Student: The target is a HicB-like antitoxin domain-containing protein from Companilactobacillus, with this sequence: MKAVYPIIMRNCKRNYYPYFIDIPDFDISLHAEDPYSGMQAARHRIVDEIDMLAENGKNIPRSNYIIPTSYQADIITLVDVDTNEFYNEKFEHENERHLSYN

The starting design is this nanobody: QVQLVESGGGLVQAGGSLRLSCAASGRTSSIYEMGWFRQAPGKEREFVAAIQWSSGSTYYADSVKGRFTISRDNAKNTVYLQMNSLKPEDTAVYYCAAIVRVRYRGLPNVLEYYWGQGTQVTVSS

How does it sit on the target?

Tutor: It leans on its CDR3 loop. Numbering each chain sequentially, binder L111 and Y113 form backbone hydrogen bonds with H31 and S29 on a target strand. Binder Y104, L107, V110 and E112 meet a helix bearing target Q40, A41, H44 and R45. All structures and binding outcomes here are computed estimates, and none has been measured.

Student: Take R to V at position 101 with P to G at position 108, both in CDR3. The arginine has no steady contact, and the proline grazes target S37. What do they do to the interaction?

Tutor: They are predicted to tighten it, so this candidate becomes the parent sequence. Binder V101 packs on target Y101, G108 makes no lasting contact, and the pose shifts, bringing binder V110 against target L30. The nonpolar contact or a more flexible loop may help, but their effects can't be separated.

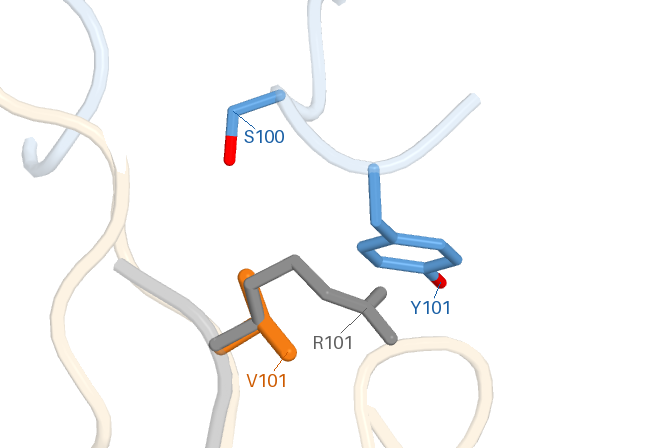
R to V at position 101 near target S100 and Y101, with the old side chain gray, the new one orange and target residues blue. Throughout, dashed lines are the polar contacts of just the one model drawn; the text goes by what most predictions agree on, which may be fewer bonds.

Student: Suppose I to L at position 99 is present, at a CDR3 residue with no steady target contact. Is this a poorer binder?

Tutor: No, a better one by prediction, and it is the new parent sequence. L99 packs on target H31, and binder Y32 gains contact with target Y17. Leucine branches farther from the backbone than isoleucine, which probably helps it reach the histidine ring.

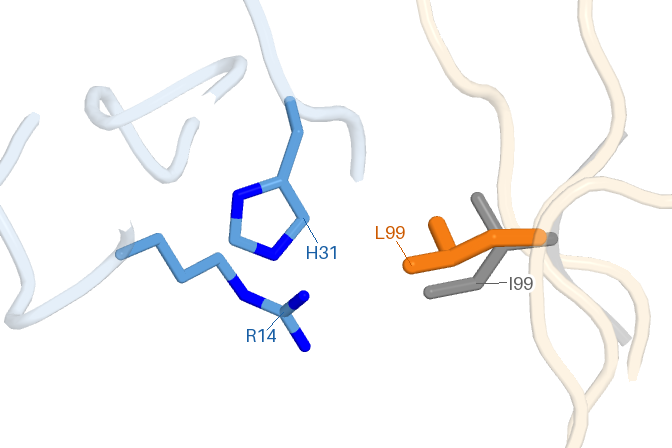
I to L at position 99, with target R14 and H31.

Student: Binder L111 packs on target Y17 and H31, besides its backbone bond to H31. L to I at position 111: keep or toss?

Tutor: Toss; predicted binding worsens. I111 holds the same contacts, but binder L99 loses target H31. Branching next to the backbone may disturb the packing around that histidine.

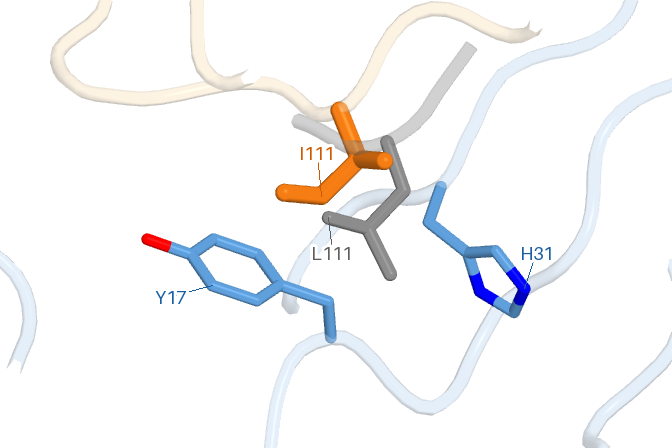
L to I at position 111, with target Y17 and H31.

Student: Binder E112 touches target L30 and forms a salt bridge with R45. Binder Y113 packs on target F20, S29 and H31, hydrogen bonding to the latter two. Does E to Y at position 112 with Y to L at position 113 make the binder stickier?

Tutor: No, less sticky in the model. Y112 packs on target L30 and R45 without the salt bridge, and L113 retains only target S29. The pose shifts, and binder V110 leaves target L30. Losing the ring at 113 is a plausible cause, though either mutation could contribute.

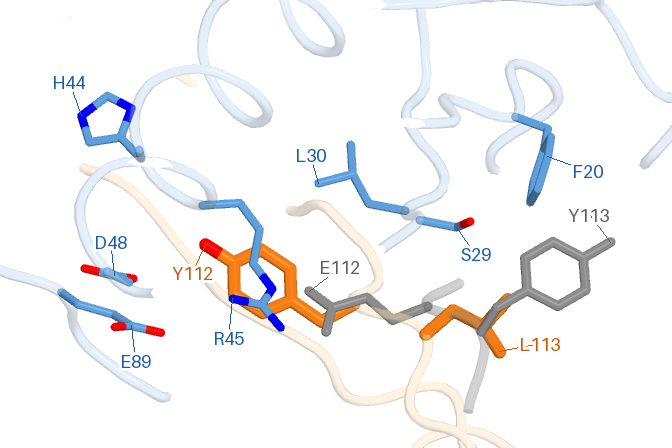
E to Y at position 112 and Y to L at position 113, with target F20, S29, L30 and R45.

Student: What does L to Y at position 111 do to the interaction, replacing the leucine against target Y17 and H31?

Tutor: It is predicted to loosen it greatly. No reliable pose emerges, so I can only infer that tyrosine is too bulky beside those rings.

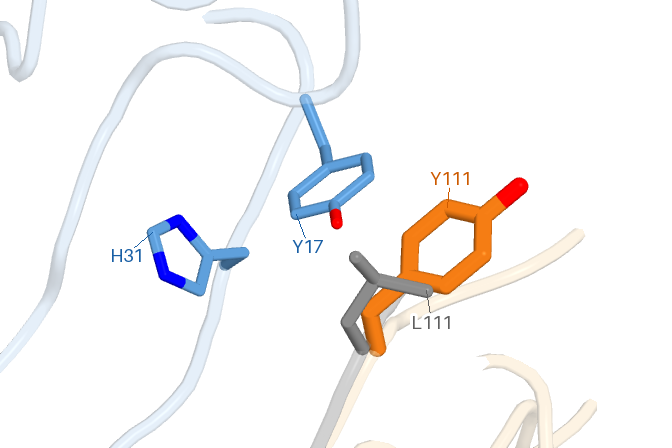
L to Y at position 111, with target Y17 and H31.

Student: Binder R105 forms salt bridges with target E92 and E96, while Y113 lies on target F20, S29 and H31. With R to Q at position 105 and Y to T at position 113, is the binder poorer?

Tutor: Yes, much poorer, by prediction. The pose moves, and Q105 only brushes target E89 and E92. T113 packs and hydrogen bonds at target S29 but misses F20 and H31. Charge pairing and aromatic packing disappear together, so either loss may matter.

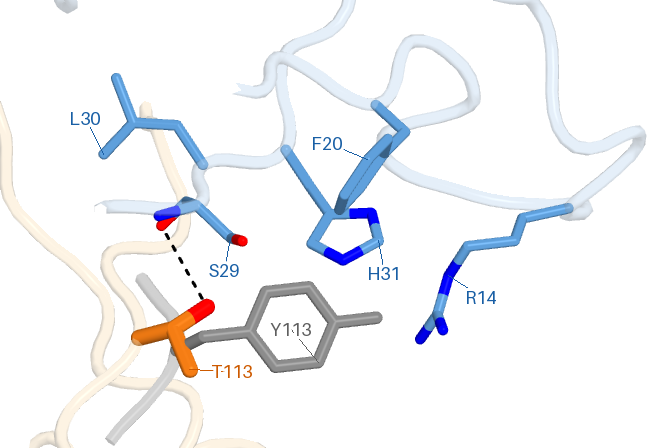
Y to T at position 113, with target F20, S29 and H31.

Student: Binder L111 and Y113 both rest on target H31. L to H at position 111 with Y to F at position 113: keep or toss?

Tutor: Toss; computed binding falls sharply, with no dependable pose. Histidine puts a polar ring in leucine's place, and phenylalanine lacks tyrosine's hydrogen-bonding hydroxyl. Either could be responsible.

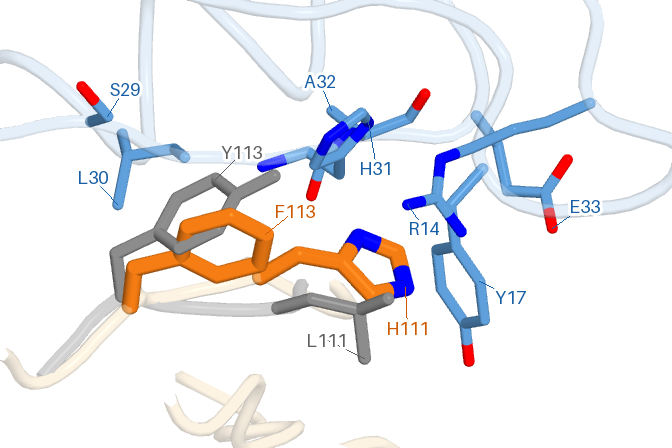
L to H at position 111 and Y to F at position 113, laid onto the parent sequence's pose, with target Y17, S29 and H31.

Student: Does L to M at position 111, where leucine meets target Y17 and H31, make the binder stickier?

Tutor: No, it is expected to be far less sticky, and its placement is uncertain. Methionine is hydrophobic and similar in size, but unbranched and flexible, which suggests this spot depends on leucine's shape.

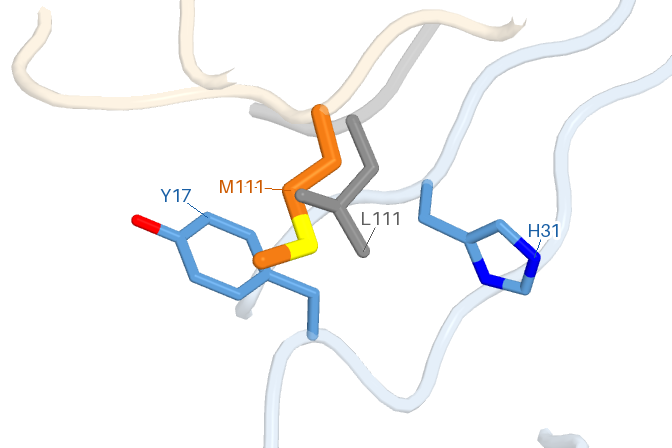
L to M at position 111, with target Y17 and H31.

Student: In CDR2, binder Y59 just brushes target R14. What does Y to F at position 59 do to the interaction?

Tutor: Nothing notable; the predicted interaction holds, and the parent sequence stays. F59 has no steady contact, so the hydroxyl at this peripheral spot probably contributes little.

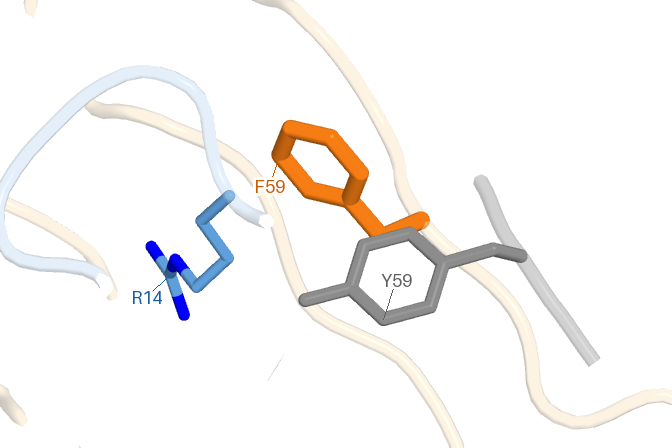
Y to F at position 59, with target R14.

Student: Suppose we have L to E at position 111 and Y to Q at position 113, replacing the side chains on target Y17, F20, S29 and H31. Is the binder poorer?

Tutor: Yes, far poorer in the prediction, which finds no convincing pose. Charged or polar groups pay to shed water, so both probably cover these target rings badly.

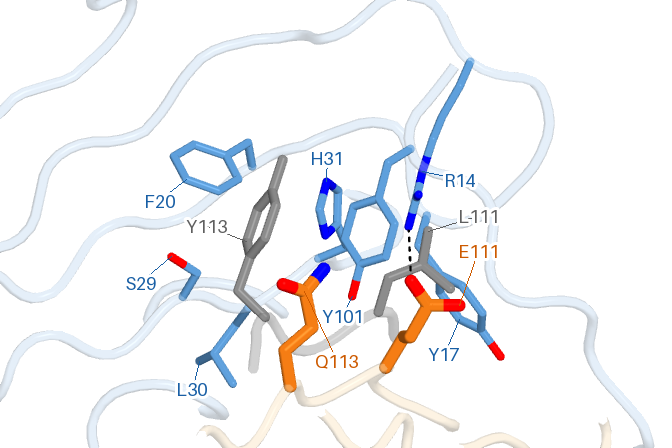
L to E at position 111 and Y to Q at position 113, with target Y17, F20, S29 and H31.

Student: Binder Y32, in CDR1, touches target Y17, and L111 touches both Y17 and H31. Y to L at position 32 with L to F at position 111: keep or toss?

Tutor: Toss; modelled binding is much worse, without a trustworthy pose. Phenylalanine may crowd position 111 as tyrosine seems to, though the mutation at 32 could also matter.

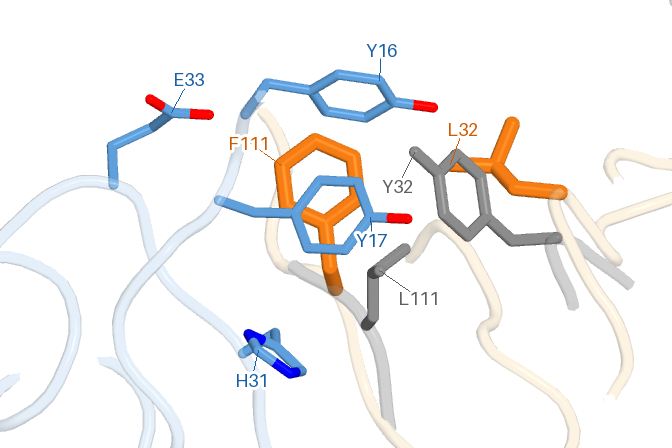
Y to L at position 32 and L to F at position 111, with target Y16, Y17 and H31.

Student: Does Y to G at position 113 alone, removing the ring from target F20, S29 and H31, make the binder stickier?

Tutor: No, far less sticky by prediction. G113 keeps the backbone bond to target S29, but the side-chain contacts vanish and the pose shifts. Backbone pairing apparently can't make up for the tyrosine, and glycine may also slacken the strand.

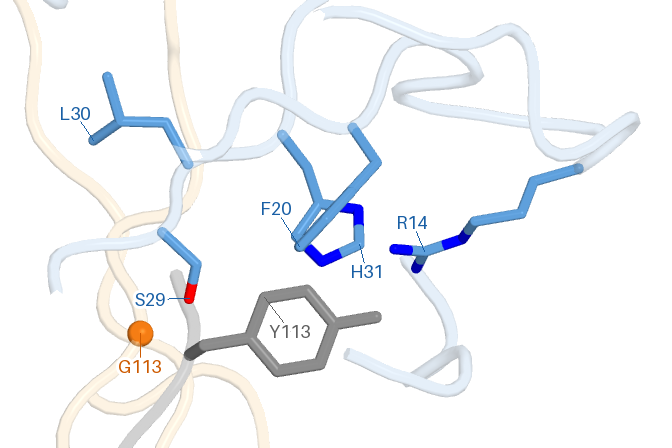
Y to G at position 113, with target F20, S29 and H31.

Student: Binder L107 packs on target Y36 and Q40, and Y113 on target F20, S29 and H31. What does L to G at position 107 with Y to F at position 113 do to the interaction?

Tutor: The pair is predicted to loosen it severely, leaving no clear pose. One mutation removes a side chain from the helix and the other a hydroxyl from the strand, so I can't single out a cause.

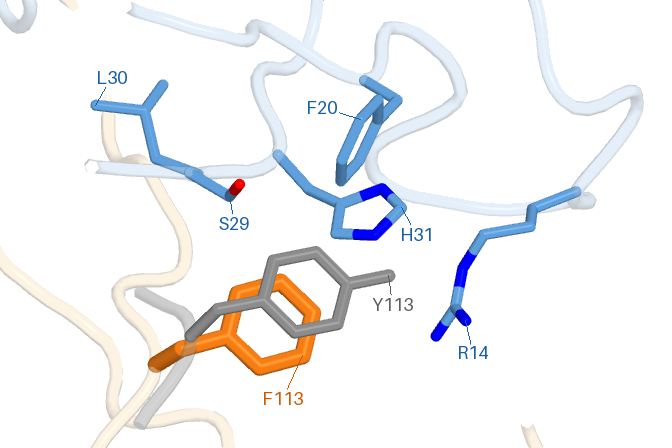
Y to F at position 113, with target F20, S29 and H31.

Student: Binder Y32 and N109 both touch target Y17. Suppose Y to N at position 32 and N to P at position 109 are present. Is the binder poorer?

Tutor: No, it is predicted to be about as good, and the parent sequence stands. In a shifted pose, P109 retains target Y17, while binder N32 and Q52 hydrogen bond to target Y16. Binder V110 trades target L30 for A32. The new bonds may offset the lost tyrosine packing.

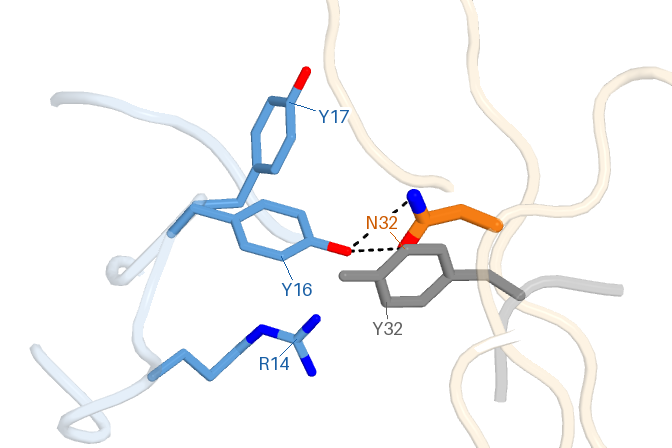
Y to N at position 32, with target R14, Y16 and Y17.

Student: Binder L107 lies on target Y36 and Q40, while E112 touches target L30 and pairs with R45. L to I at position 107 with E to V at position 112: keep or toss?

Tutor: Keep; predicted binding improves, making this the parent sequence. I107 packs on target S37 and Q40, V112 packs on target R45, and binder V110 moves from target L30 to A32. The salt bridge appears dispensable here. Valine favors strand geometry and isoleucine may fit the helix better, but neither can take the credit alone.

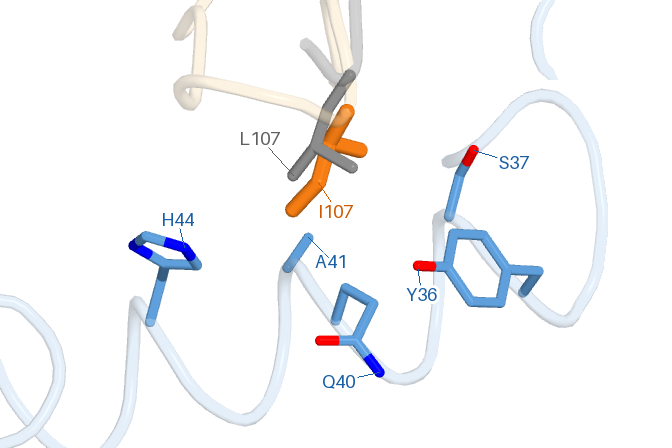
L to I at position 107, with target Y36, S37 and Q40.

Student: Binder Q52, in CDR2, now has no steady contact, and V110 packs on target A32 and A41. Does Q to R at position 52 with V to E at position 110 make it stickier?

Tutor: No, much less sticky in the model, with no settled pose. A charge may be unwelcome against those alanines, though the arginine could also contribute.

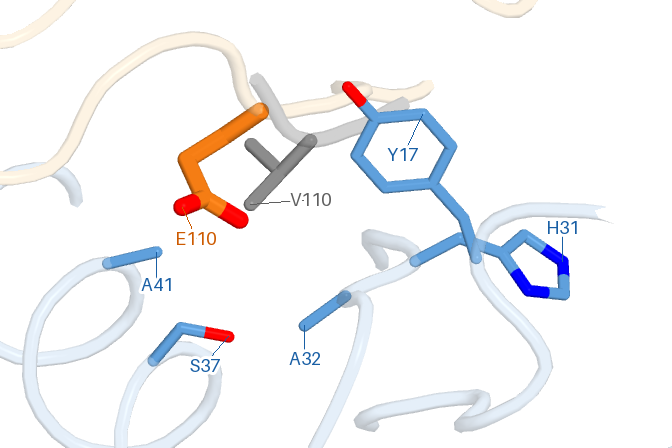
V to E at position 110, with target A32 and A41.

Student: What does S to D at position 55 with V to E at position 110 do to the interaction? The CDR2 serine has no steady contact, and the valine sits on target A32 and A41.

Tutor: Nothing notable to its predicted strength, so the parent sequence remains. The pose shifts, though. E110 packs on target A41, hydrogen bonds to H44 and forms a salt bridge with R45, while D55 stays unengaged. Binder framework residues F37 and E44 reach target F20 and S70, respectively. Meanwhile binder I107 leaves the helix and Y104 loses target A41. Glutamate seems tolerable when a rearrangement gives it polar partners.

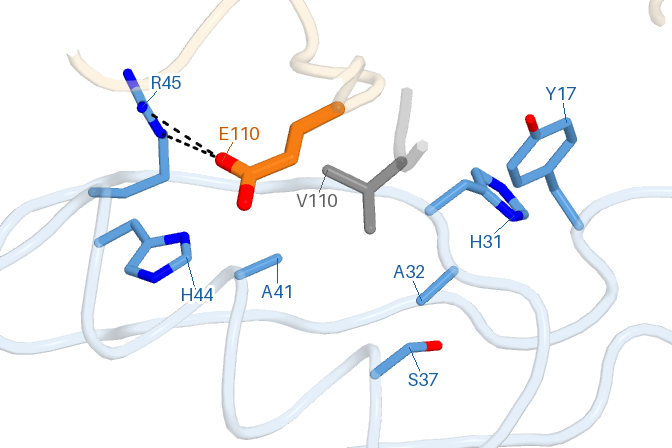
V to E at position 110, with target A41, H44 and R45.

Student: Suppose W to L at position 53 accompanies V to E at position 110. The CDR2 tryptophan has no steady contact, unlike the valine on target A32 and A41. Is the binder poorer?

Tutor: Yes, far poorer by prediction, and no pose is reliable. The contacts don't explain why glutamate fares so differently beside this mutation than beside D55.

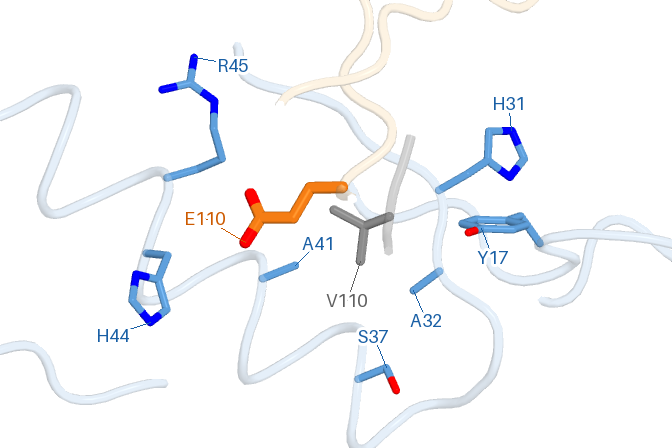
V to E at position 110, with target A32, A41, H44 and R45.

Student: Binder N109 touches target Y17, next to V110 on target A32 and A41. N to P at position 109 with V to E at position 110: keep or toss?

Tutor: Toss; expected binding drops steeply, and the pose is unresolved. Proline is tolerated alongside N32, but here its rigidity might keep the glutamate from finding polar partners.

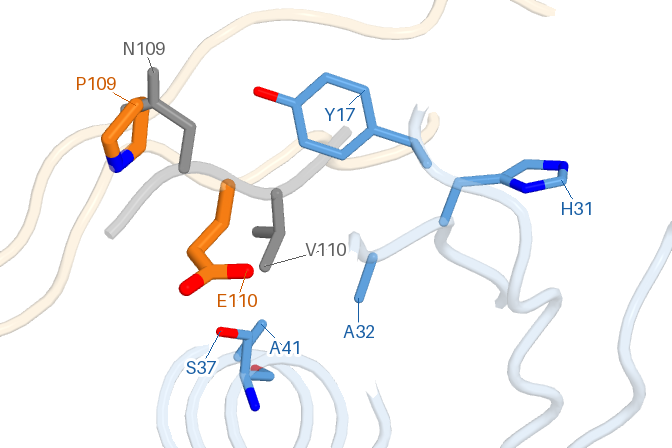
N to P at position 109 and V to E at position 110, with target Y17, A32 and A41.

Student: Which design is best overall?

Tutor: The one carrying L99, V101, I107, G108 and V112: QVQLVESGGGLVQAGGSLRLSCAASGRTSSIYEMGWFRQAPGKEREFVAAIQWSSGSTYYADSVKGRFTISRDNAKNTVYLQMNSLKPEDTAVYYCAALVVVRYRGIGNVLVYYWGQGTQVTVSS

It is predicted to bind far better than the starting design, with a confidently modelled interface.

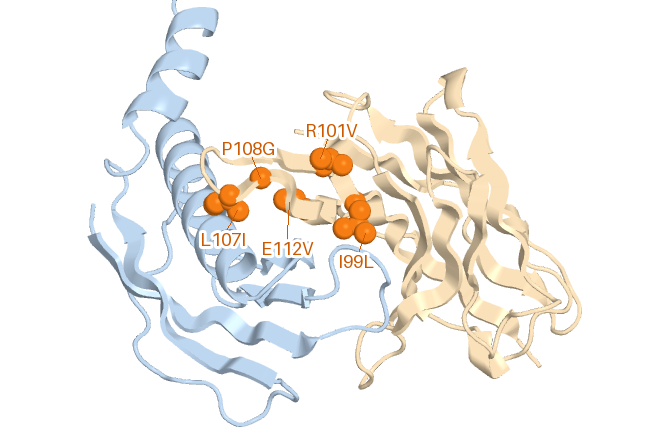
The final complex, with the target pale blue, the binder pale orange and side chains that differ from the start as orange spheres.

Student: What does this target want from a binder?

Tutor: The predictions favor a CDR3 that pairs its backbone with target S29 and H31 and covers the neighboring rings. That means leucine at binder position 111 against target Y17 and H31, tyrosine at 113 across F20, S29 and H31, and leucine at 99 reaching H31.

Along the helix, they favor uncharged packing: binder Y104 on target A41 and H44, I107 on S37 and Q40, V110 on A32 and A41, and V112 on R45. At the edge, binder Y32 and N109 touch target Y17, and binder E33 forms a salt bridge with target R14. Positions 32, 59 and 109 show some tolerance.

The predictions argue against replacing binder L111, even with similar hydrophobic residues, or stripping the ring from 113. Glutamate at 110 is risky too: it only appears alongside other mutations, and at best breaks even.